# Mutating a Minibinder Against SarZ

The target was the HTH-type transcriptional regulator SarZ from Sulfolobaceae.

Target sequence: MEAEKLGLTYTEVQVLYYLTQGEKNVTSLAKLVDVNKSTMVEVLDKLDRLGYVSRERDAEDRRVVKVRITESGESILEQVRARYKELINSLLDKVKEKDNVIEFFKVVMEEECKRDSQVKVKGETE

Starting binder sequence: SRKRRLLRLLFILIIVADGDEEENPNGLIILGIAAILAKAAVEDDDDEDDQRIAQRHLRDLKRVLKKRVKRNQGNPETRRLIEFFIRILQ

Predicted starting complex, target first:
């Protein structure tokens, strides 16, 4: 996987991604990533040692640890995104006449609109 | 499991789409594929843990799609298509 080339597991990438949405506590992160709390602590220990996250105890409840992504963490996440974007784009660029895929989506959209309108008009006249 | 591999692919598509500042055919195809995969993942309700992940990704994708709608206020054709992708997820 492209993340492993940068020394990150899939779970670690998920943690960084969700932290771009704002600081979170360890319990919330564990739920978001679907791991137990002890596993999340191990993940955060690694990310902290790499300089990608920082941790601070909540001022109002010292048992709560808040986690933030650092500038370095945002940078490494962007590198992961760029690698996946490049891979996906290289595959899609091999698809001949990509506009036909978009046209397919438009046709499905138009048929959905017609069916909804026909059902509504039919129900109103009966 | 197959569903877990699909959910990982879906997450990758979401993070690529969330950072994409460009409007091009590849980007629209990615969004459409992600919408279809997310809808299929949520409707496949055979594992509670996988369903929880699928629901999380559904919410993530909706957030990304809504941001893309706002960014395309000046491009009605593209906006309508992205709004359709949002409707797929309902």

All structures and outcomes here were computed by comparing predicted interfaces, and none was measured.

## Helix 1 and the target's tyrosines

The first mutant was F11T + R52L + E77D + L81M. In the starting binder, Phe11 lay against target Tyr10, Gln14 and Tyr17, Leu81 met Phe105, and Arg52 and Glu77 formed salt bridges with Asp34 and Lys106. Predicted affinity decreased. Thr11 hydrogen-bonded to target Tyr10 but no longer reached Tyr17, and both mutated salt bridges disappeared. These losses probably outweighed the gains, which included contact between binder Met81 and target Lys106.

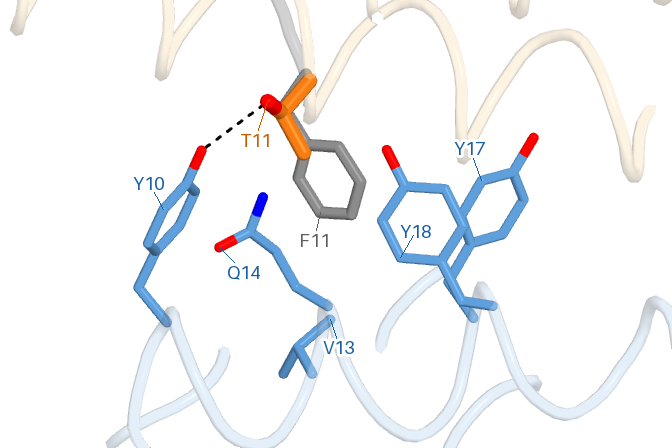
F11T beside target Tyr10, Gln14 and Tyr17, with the old side chain gray, the new one orange and target residues blue. Throughout, dashed lines are the polar contacts of just the one model drawn; the description keeps to bonds found in a majority of the models.

F11N + L13F + G19R + G32L replaced the same ring, along with residues that only grazed target Ile88, Arg81 and Phe105, respectively. The calculation strongly disfavored it. Binder Phe13 and Leu32 made firmer contacts, but Asn11 touched only target Tyr10. Binder Arg19 paired with target Glu74 while crowding the positive Arg81. Lost aromatic packing and charge repulsion were both plausible causes.

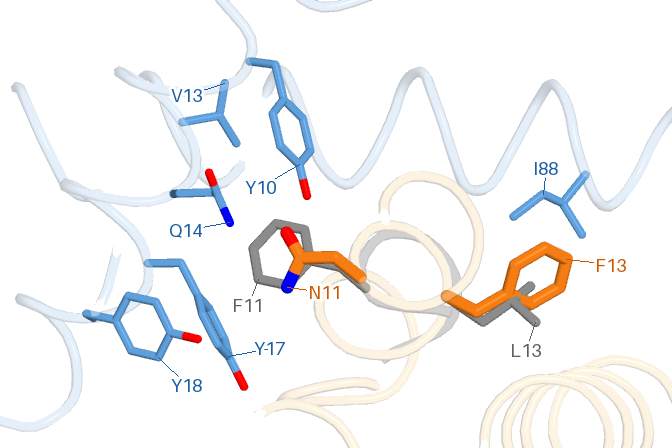
F11N and L13F with target Tyr10, Gln14, Tyr17 and Ile88.

In R8Q + I15V + L28A + R63K, the original residues touched target Tyr10, Tyr17, Ile102 and Tyr17, in that order, and the backbone of binder Ile15 also hydrogen-bonded to target Arg81. By the model, this mutant was less likely to bind. Gln8 kept its contact, and Val15 added packing against target Arg81 and Tyr84. Ala28, however, scarcely reached Ile102 and Lys63 lost the hydrogen bond to Tyr17, making these two the likelier liabilities.

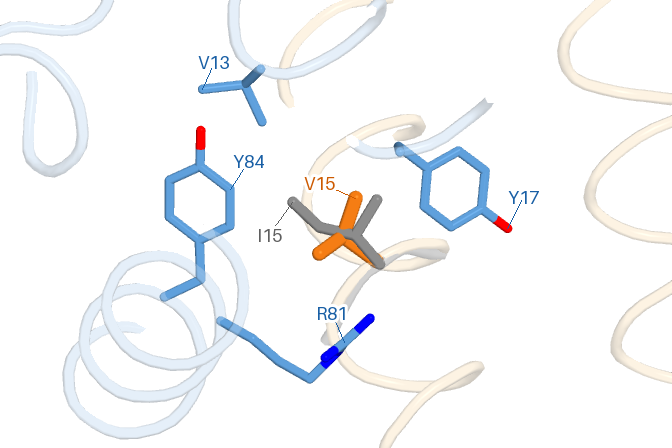
I15V among target Val13, Tyr17, Arg81 and Tyr84.

## Helices 3 and 4

R52Y + R56F + R80V + L81D removed the binder's salt bridge to target Asp34 and changed the residues resting on target Leu32, Met109 and Phe105. It was predicted to destabilize the complex. Both new rings packed against target Leu32, and Asp81 paired with Lys106, but Asp81 left Phe105 and Val80 found no lasting partner. The new contacts apparently did not repay the old ones.

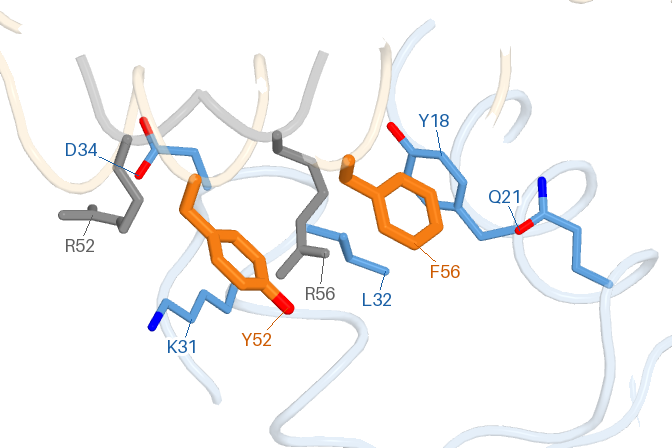
R52Y and R56F near target Tyr18, Lys31, Leu32 and Asp34.

## Helices 1 and 2

I12S + I15Y + P25K + I33Y altered binder Ile12 and Ile15, which packed on target Tyr84 and Tyr17, and two residues at the fringes of Asp99, Ile102 and Phe105. Predicted affinity fell sharply. Yet Tyr15 spread over target Leu77, Val80, Arg81 and Tyr84, and Lys25 formed a salt bridge with Asp99. The contacts did not readily explain the drop, although the bulky ring may have shifted the binder, whose Asn26 lost its bond to target Asp93.

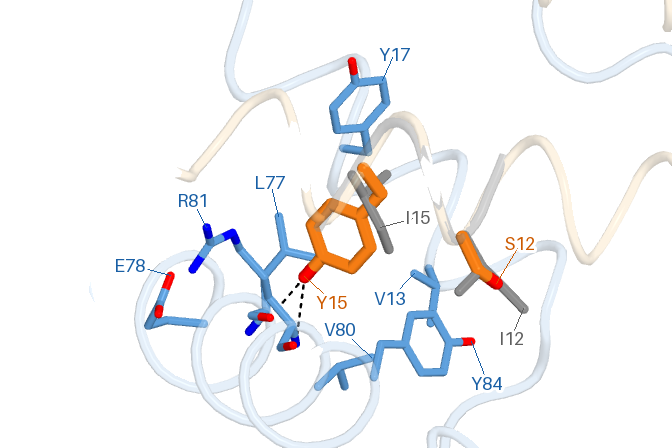
I15Y and I12S with target Tyr17, Leu77, Val80, Arg81 and Tyr84.

F11Y + L28K + D49S + R52M added a hydroxyl to the ring facing target Tyr10, Gln14 and Tyr17, and replaced the leucine on Ile102. It also removed two charges near target Asp34, one repelling and one attracting. The model rated binding much less likely. Tyr11 kept the old contacts and added target Tyr18, so lost packing there was no explanation. More plausibly, charged Lys28 suited the nonpolar Ile102 poorly, and the salt bridge from position 52 was missed.

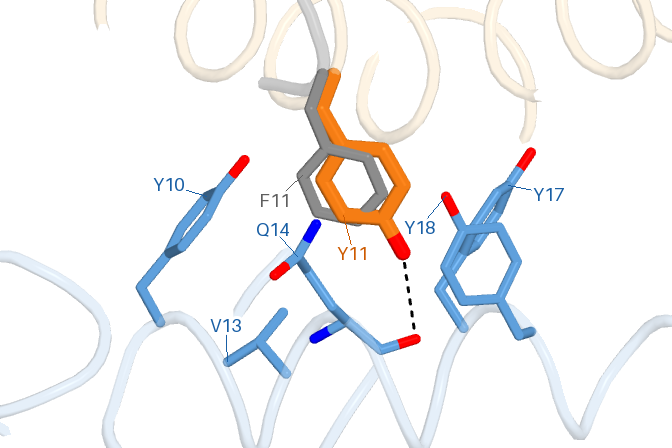
F11Y against target Tyr10, Gln14, Tyr17 and Tyr18.

## Polar contacts of helices 2 and 3

N26F + I53V + D60K + L81F changed binder Asn26, which hydrogen-bonded to target Asn89, Asp93 and Lys98. The other three residues touched target Asp34, Tyr18 and Phe105. This combination was heavily disfavored by the calculation. Phe26 occupied the same polar site with none of the hydrogen bonds, probably a costly exchange. Val53 drew back from target Asp34, Lys60 bonded to Tyr17 and Gln21, and Phe81 added contact with Met109.

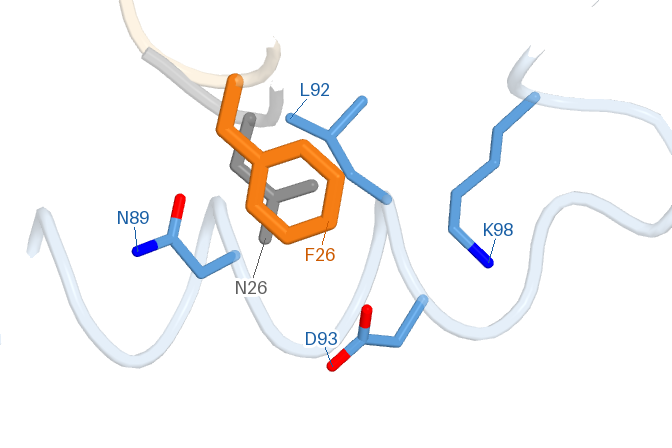
N26F among target Asn89, Leu92, Asp93 and Lys98.

Before D20R + L28P + I29V + H57T, binder Asp20 paired with target Lys85, Leu28 touched Ile102, and Ile29 nestled among Leu92, Lys98, Val101 and Ile102. Binder His57 was peripheral. The mutations lowered predicted affinity. Arg20 switched to target Glu74, Thr57 had no steady partner, Val29 retained only Ile102, and Pro28 barely met it. Thinner hydrophobic packing was a likely cause, and proline may also have strained helix 2.

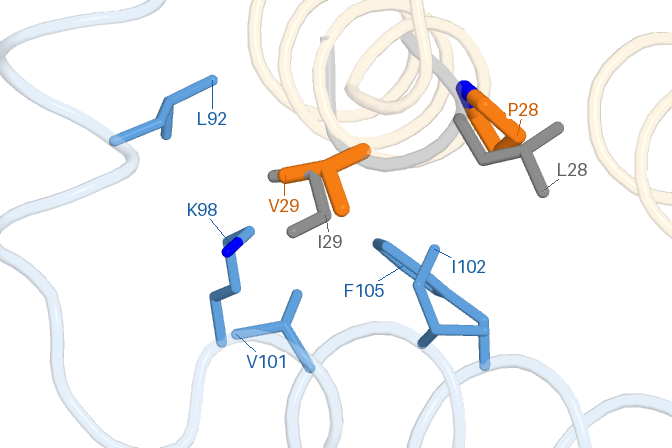
I29V and L28P facing target Leu92, Lys98, Val101 and Ile102.

D60F + R63M + R80M + L81F replaced the binder's hydrogen-bonding partners for target Tyr18 and Tyr17, plus residues packed on Met109 and Phe105. A large destabilization of the complex was predicted. Phe60 lay against both tyrosines and Phe81 widened its contacts, while the methionines made only glancing ones. The tyrosine hydroxyls may have been better served by polar partners than by extra nonpolar surface.

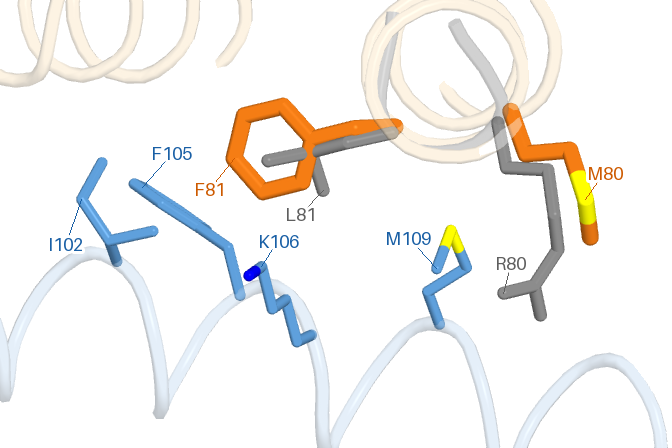
L81F and R80M with target Ile102, Phe105, Lys106 and Met109.

The next mutant was I15V + P25S + D46G + D60E. Binder Ile15 packed on target Tyr17, Pro25 brushed Asp99 and Ile102, Asp46 sat in a loop without steady contact, and Asp60 bonded to Tyr18. Predicted affinity increased, and this became the current lead, with all four mutations carried forward. Ser25 hydrogen-bonded to target Asp99, the longer Glu60 bonded to Tyr17 and Gln21, and Val15 added packing on Arg81. The new hydrogen bonds probably helped, though no mutation was tested alone, and I15V had also appeared in a disfavored mutant.

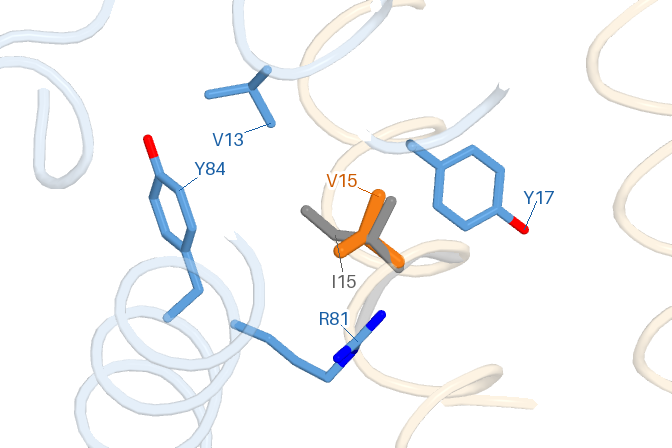
I15V with target Val13, Tyr17, Arg81 and Tyr84.

## Around target Tyr10 and Phe105

L7F + R8Q + F11R + D20M changed two binder residues near target Tyr10 and the aspartate paired with Lys85. It also replaced Phe11, which in the current lead reached target Tyr18 as well. Binding became far less likely, by the model. Phe7 and Gln8 behaved much like their predecessors, but Arg11 gave up target Tyr17 and Tyr18, and Met20 lost the salt bridge. A flexible, charged chain seemed a poor substitute for a ring among these tyrosines.

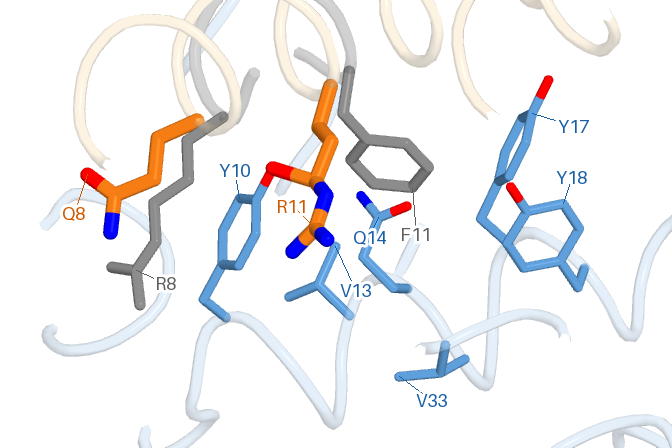
F11R and R8Q beside target Tyr10, Gln14, Tyr17 and Tyr18.

In the current lead, the sites of G32L + I36M + I53L + R80E faced several patches. Gly32 grazed target Phe105, Ile36 packed on it, Ile53 met Asp34, and Arg80 touched Met109 while pairing with Glu110. The calculation disfavored the mutant. Binder Leu32 gained target Phe105, but binder Met36 and Phe85 lost it, and Leu53 left Asp34. Glu80 kept target Met109 without the salt bridge, so the charge reversal probably contributed.

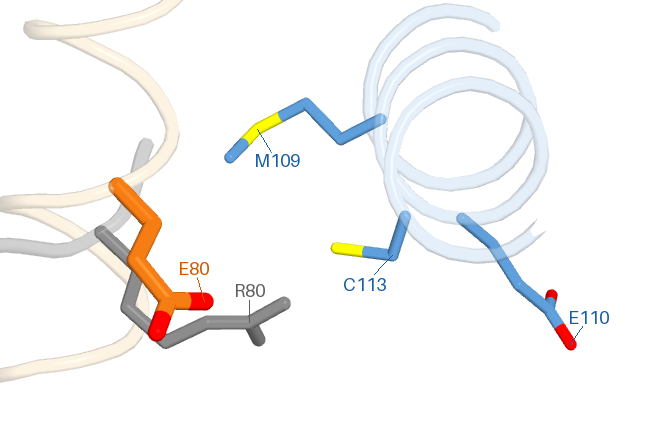
R80E near target Met109, Glu110 and Cys113.

## The sites around target Tyr84 and Asp93

R8F + I12Y + N26Q + I29F put rings in place of residues touching target Tyr10, Tyr84 and the Val101 patch. It also lengthened the binder asparagine bonded to target Asn89, Asp93 and Lys98. Predicted affinity decreased greatly. Phe8 stayed on target Tyr10, Tyr12 reached many new neighbors, and Phe29 kept most of its site. Gln26, though, lost all the hydrogen bonds, suggesting that this site depended on side-chain length as well as polarity.

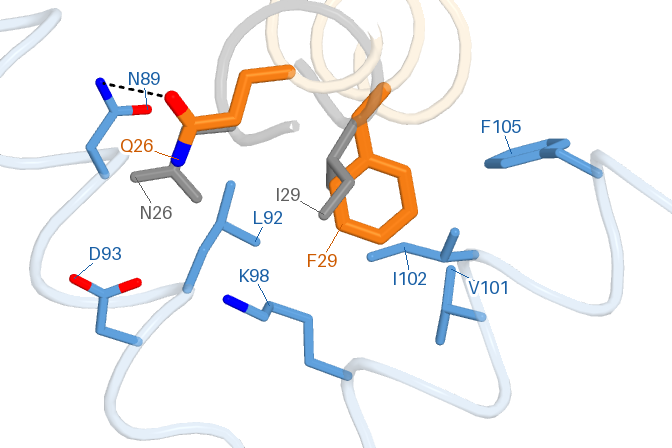
I29F and N26Q with target Asn89, Leu92, Asp93, Lys98, Val101 and Ile102.

R8I + V15W + N26K + I53R again replaced binder Asn26, together with residues packed on target Tyr10, on Tyr17 and Arg81, and on Asp34. The complex was predicted to be much less stable. Lys26 and Arg53 formed salt bridges with target Asp93 and Asp34, and Trp15 made broad contacts. However, Asn26's hydrogen bonds were gone, as was the backbone bond from position 15 to target Arg81. Like tyrosine before it, tryptophan may have been too bulky there.

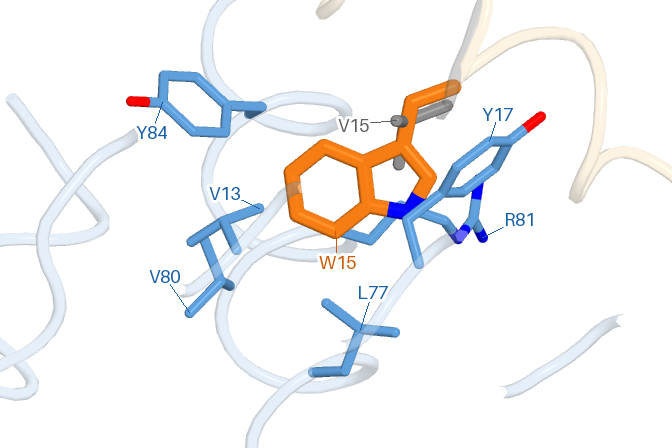
V15W among target Val13, Tyr17, Leu77, Val80, Arg81 and Tyr84.

L9F + V15M + D49S + R56T came next. Binder Leu9 had no steady partner, Val15 touched target Tyr17 and Arg81, Asp49 lay near the like-charged Asp34, and Arg56 bonded to the backbone of Lys31 and Leu32. The calculation favored this mutant, which became the current lead with all four mutations. Met15 reached target Val13, Tyr17 and Tyr84 while keeping the backbone bond to Arg81, and Ser49 replaced repulsion with a hydrogen bond to Asp34. Phe9 and Thr56 touched little. Flexible packing and relieved repulsion were plausible gains, although D49S had not rescued an earlier mutant.

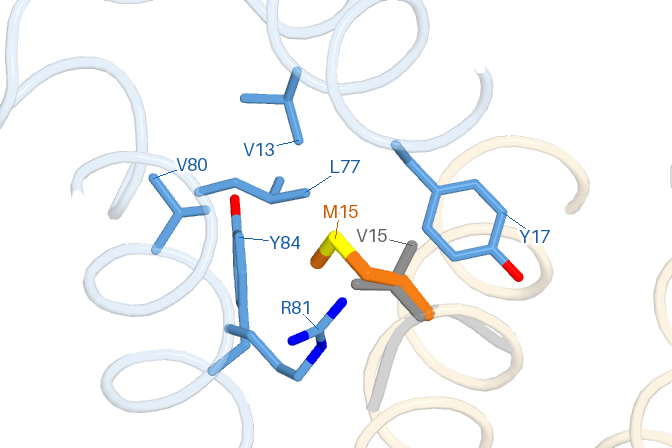
V15M with target Val13, Tyr17, Arg81 and Tyr84.

F9L + M15I + S25P + G27Q restored three starting residues and added a glutamine. Binder Met15 spanned target Val13, Tyr17 and Tyr84, Ser25 bonded to Asp99, and Phe9 and Gly27 lacked steady contacts. Predicted affinity went down. Ile15 lost target Val13 and Tyr84, while Pro25 packed on Ile102 but could not replace serine's hydrogen bond. Either change could have accounted for the decrease.

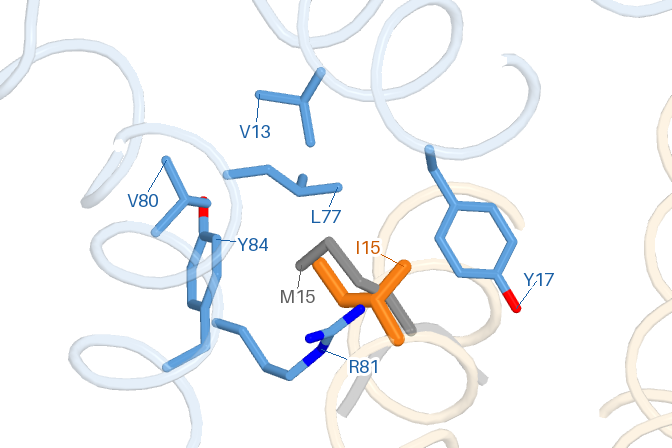
M15I beside target Val13, Tyr17, Arg81 and Tyr84.

## The hydrophobic face of helix 2 and the interface rim

M15I + I30V + G32V + I33T combined the same methionine replacement with changes to binder Ile30, which rested on target Ile88 and Leu92, and to two residues skimming Phe105. The model judged it less likely to bind. Ile15 again missed target Val13 and Tyr84, Val30 barely reached its partners, and Thr33 lost contact. Binder Val32 gained target Phe105 as binder Phe85 lost it. Shorter side chains probably left the interface less well filled.

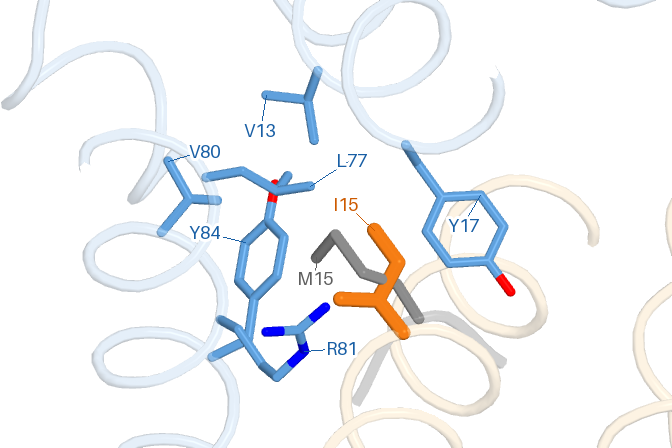
M15I with target Val13, Tyr17, Leu77, Val80, Arg81 and Tyr84.

L7E + D18A + E22Q + L28I changed residues lightly touching target Tyr10 and Lys85, the aspartate bonded to Tyr17, and the leucine on Ile102. Predicted affinity was essentially unchanged, and the current lead was retained. Ile28 preserved the hydrophobic contact, and Glu7 gained a hydrogen bond to target Tyr10. Binder Ala18 and Arg63 made no hydrogen bond to Tyr17, but Glu60 regained one, so gains and losses may have balanced.

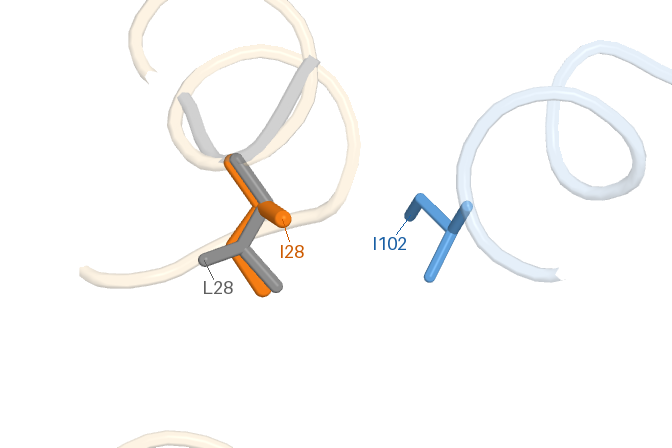
L28I next to target Ile102.

In R8N + I29V + R80F + R87Q, the old Arg8 touched target Tyr10, and Ile29 touched Lys98, Val101 and Ile102. Binder Arg80 and Arg87 paired with target Glu110 and Glu112. The mutations were predicted to destabilize the complex. Asn8 gained a hydrogen bond to target Tyr10, but Val29 lost Lys98 and both salt bridges vanished, although Phe80 still covered Met109. This acidic edge of the target appeared to prefer positive partners.

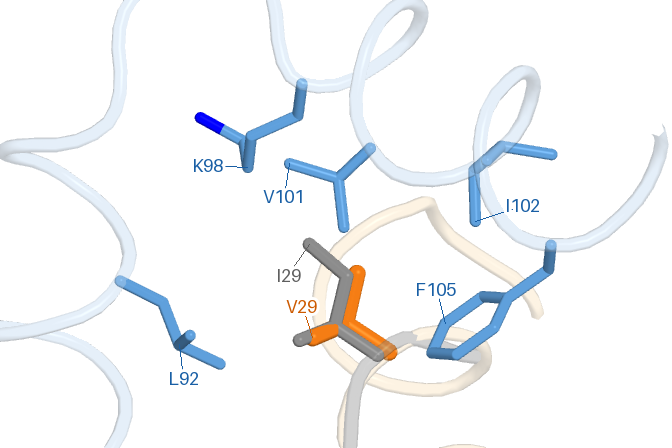
I29V facing target Leu92, Lys98, Val101, Ile102 and Phe105.

## What the target wants

The best design overall carried L9F + I15M + P25S + D46G + D49S + R56T + D60E relative to the start. Its predicted affinity was higher, and its interface was modelled with confidence.

Final binder sequence: SRKRRLLRFLFILIMVADGDEEENSNGLIILGIAAILAKAAVEDDGDESDQRIAQTHLRELKRVLKKRVKRNQGNPETRRLIEFFIRILQ

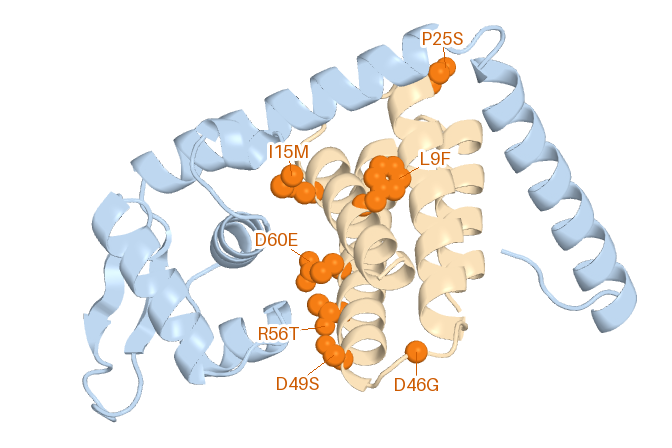
The final complex, with the target pale blue, the binder pale orange and side chains that differ from the start as orange spheres.

Because mutations came in groups, the preferences at single positions remained inferences. On helix 1, the predictions favored phenylalanine at binder position 11, against target Tyr10, Gln14 and Tyr17, and a flexible methionine at 15, reaching Val13, Tyr17 and Tyr84. On helix 2, they favored serine at 25 for target Asp99 and asparagine at 26 for Asn89, Asp93 and Lys98. Leucine or isoleucine at 28 and isoleucines at 29 and 30 covered the target's hydrophobic surface from Ile88 to Ile102.

On helix 3, the favored design offered Ser49 and Arg52 to target Asp34, and the polar Glu60 and Arg63 to Gln21 and Tyr17. On helix 4, binder Leu81, Phe84 and Phe85 covered target Phe105, Val108 and Met109, flanked by Glu77, Arg80 and Arg87 paired with Lys106, Glu110 and Glu112.

The predictions argued against replacing binder Phe11 or Asn26, placing large rings at 15, shortening the hydrophobic side chains of helix 2, or removing established salt bridges. They favored side chains matched to their sites in size and polarity over those that simply touched more of the target.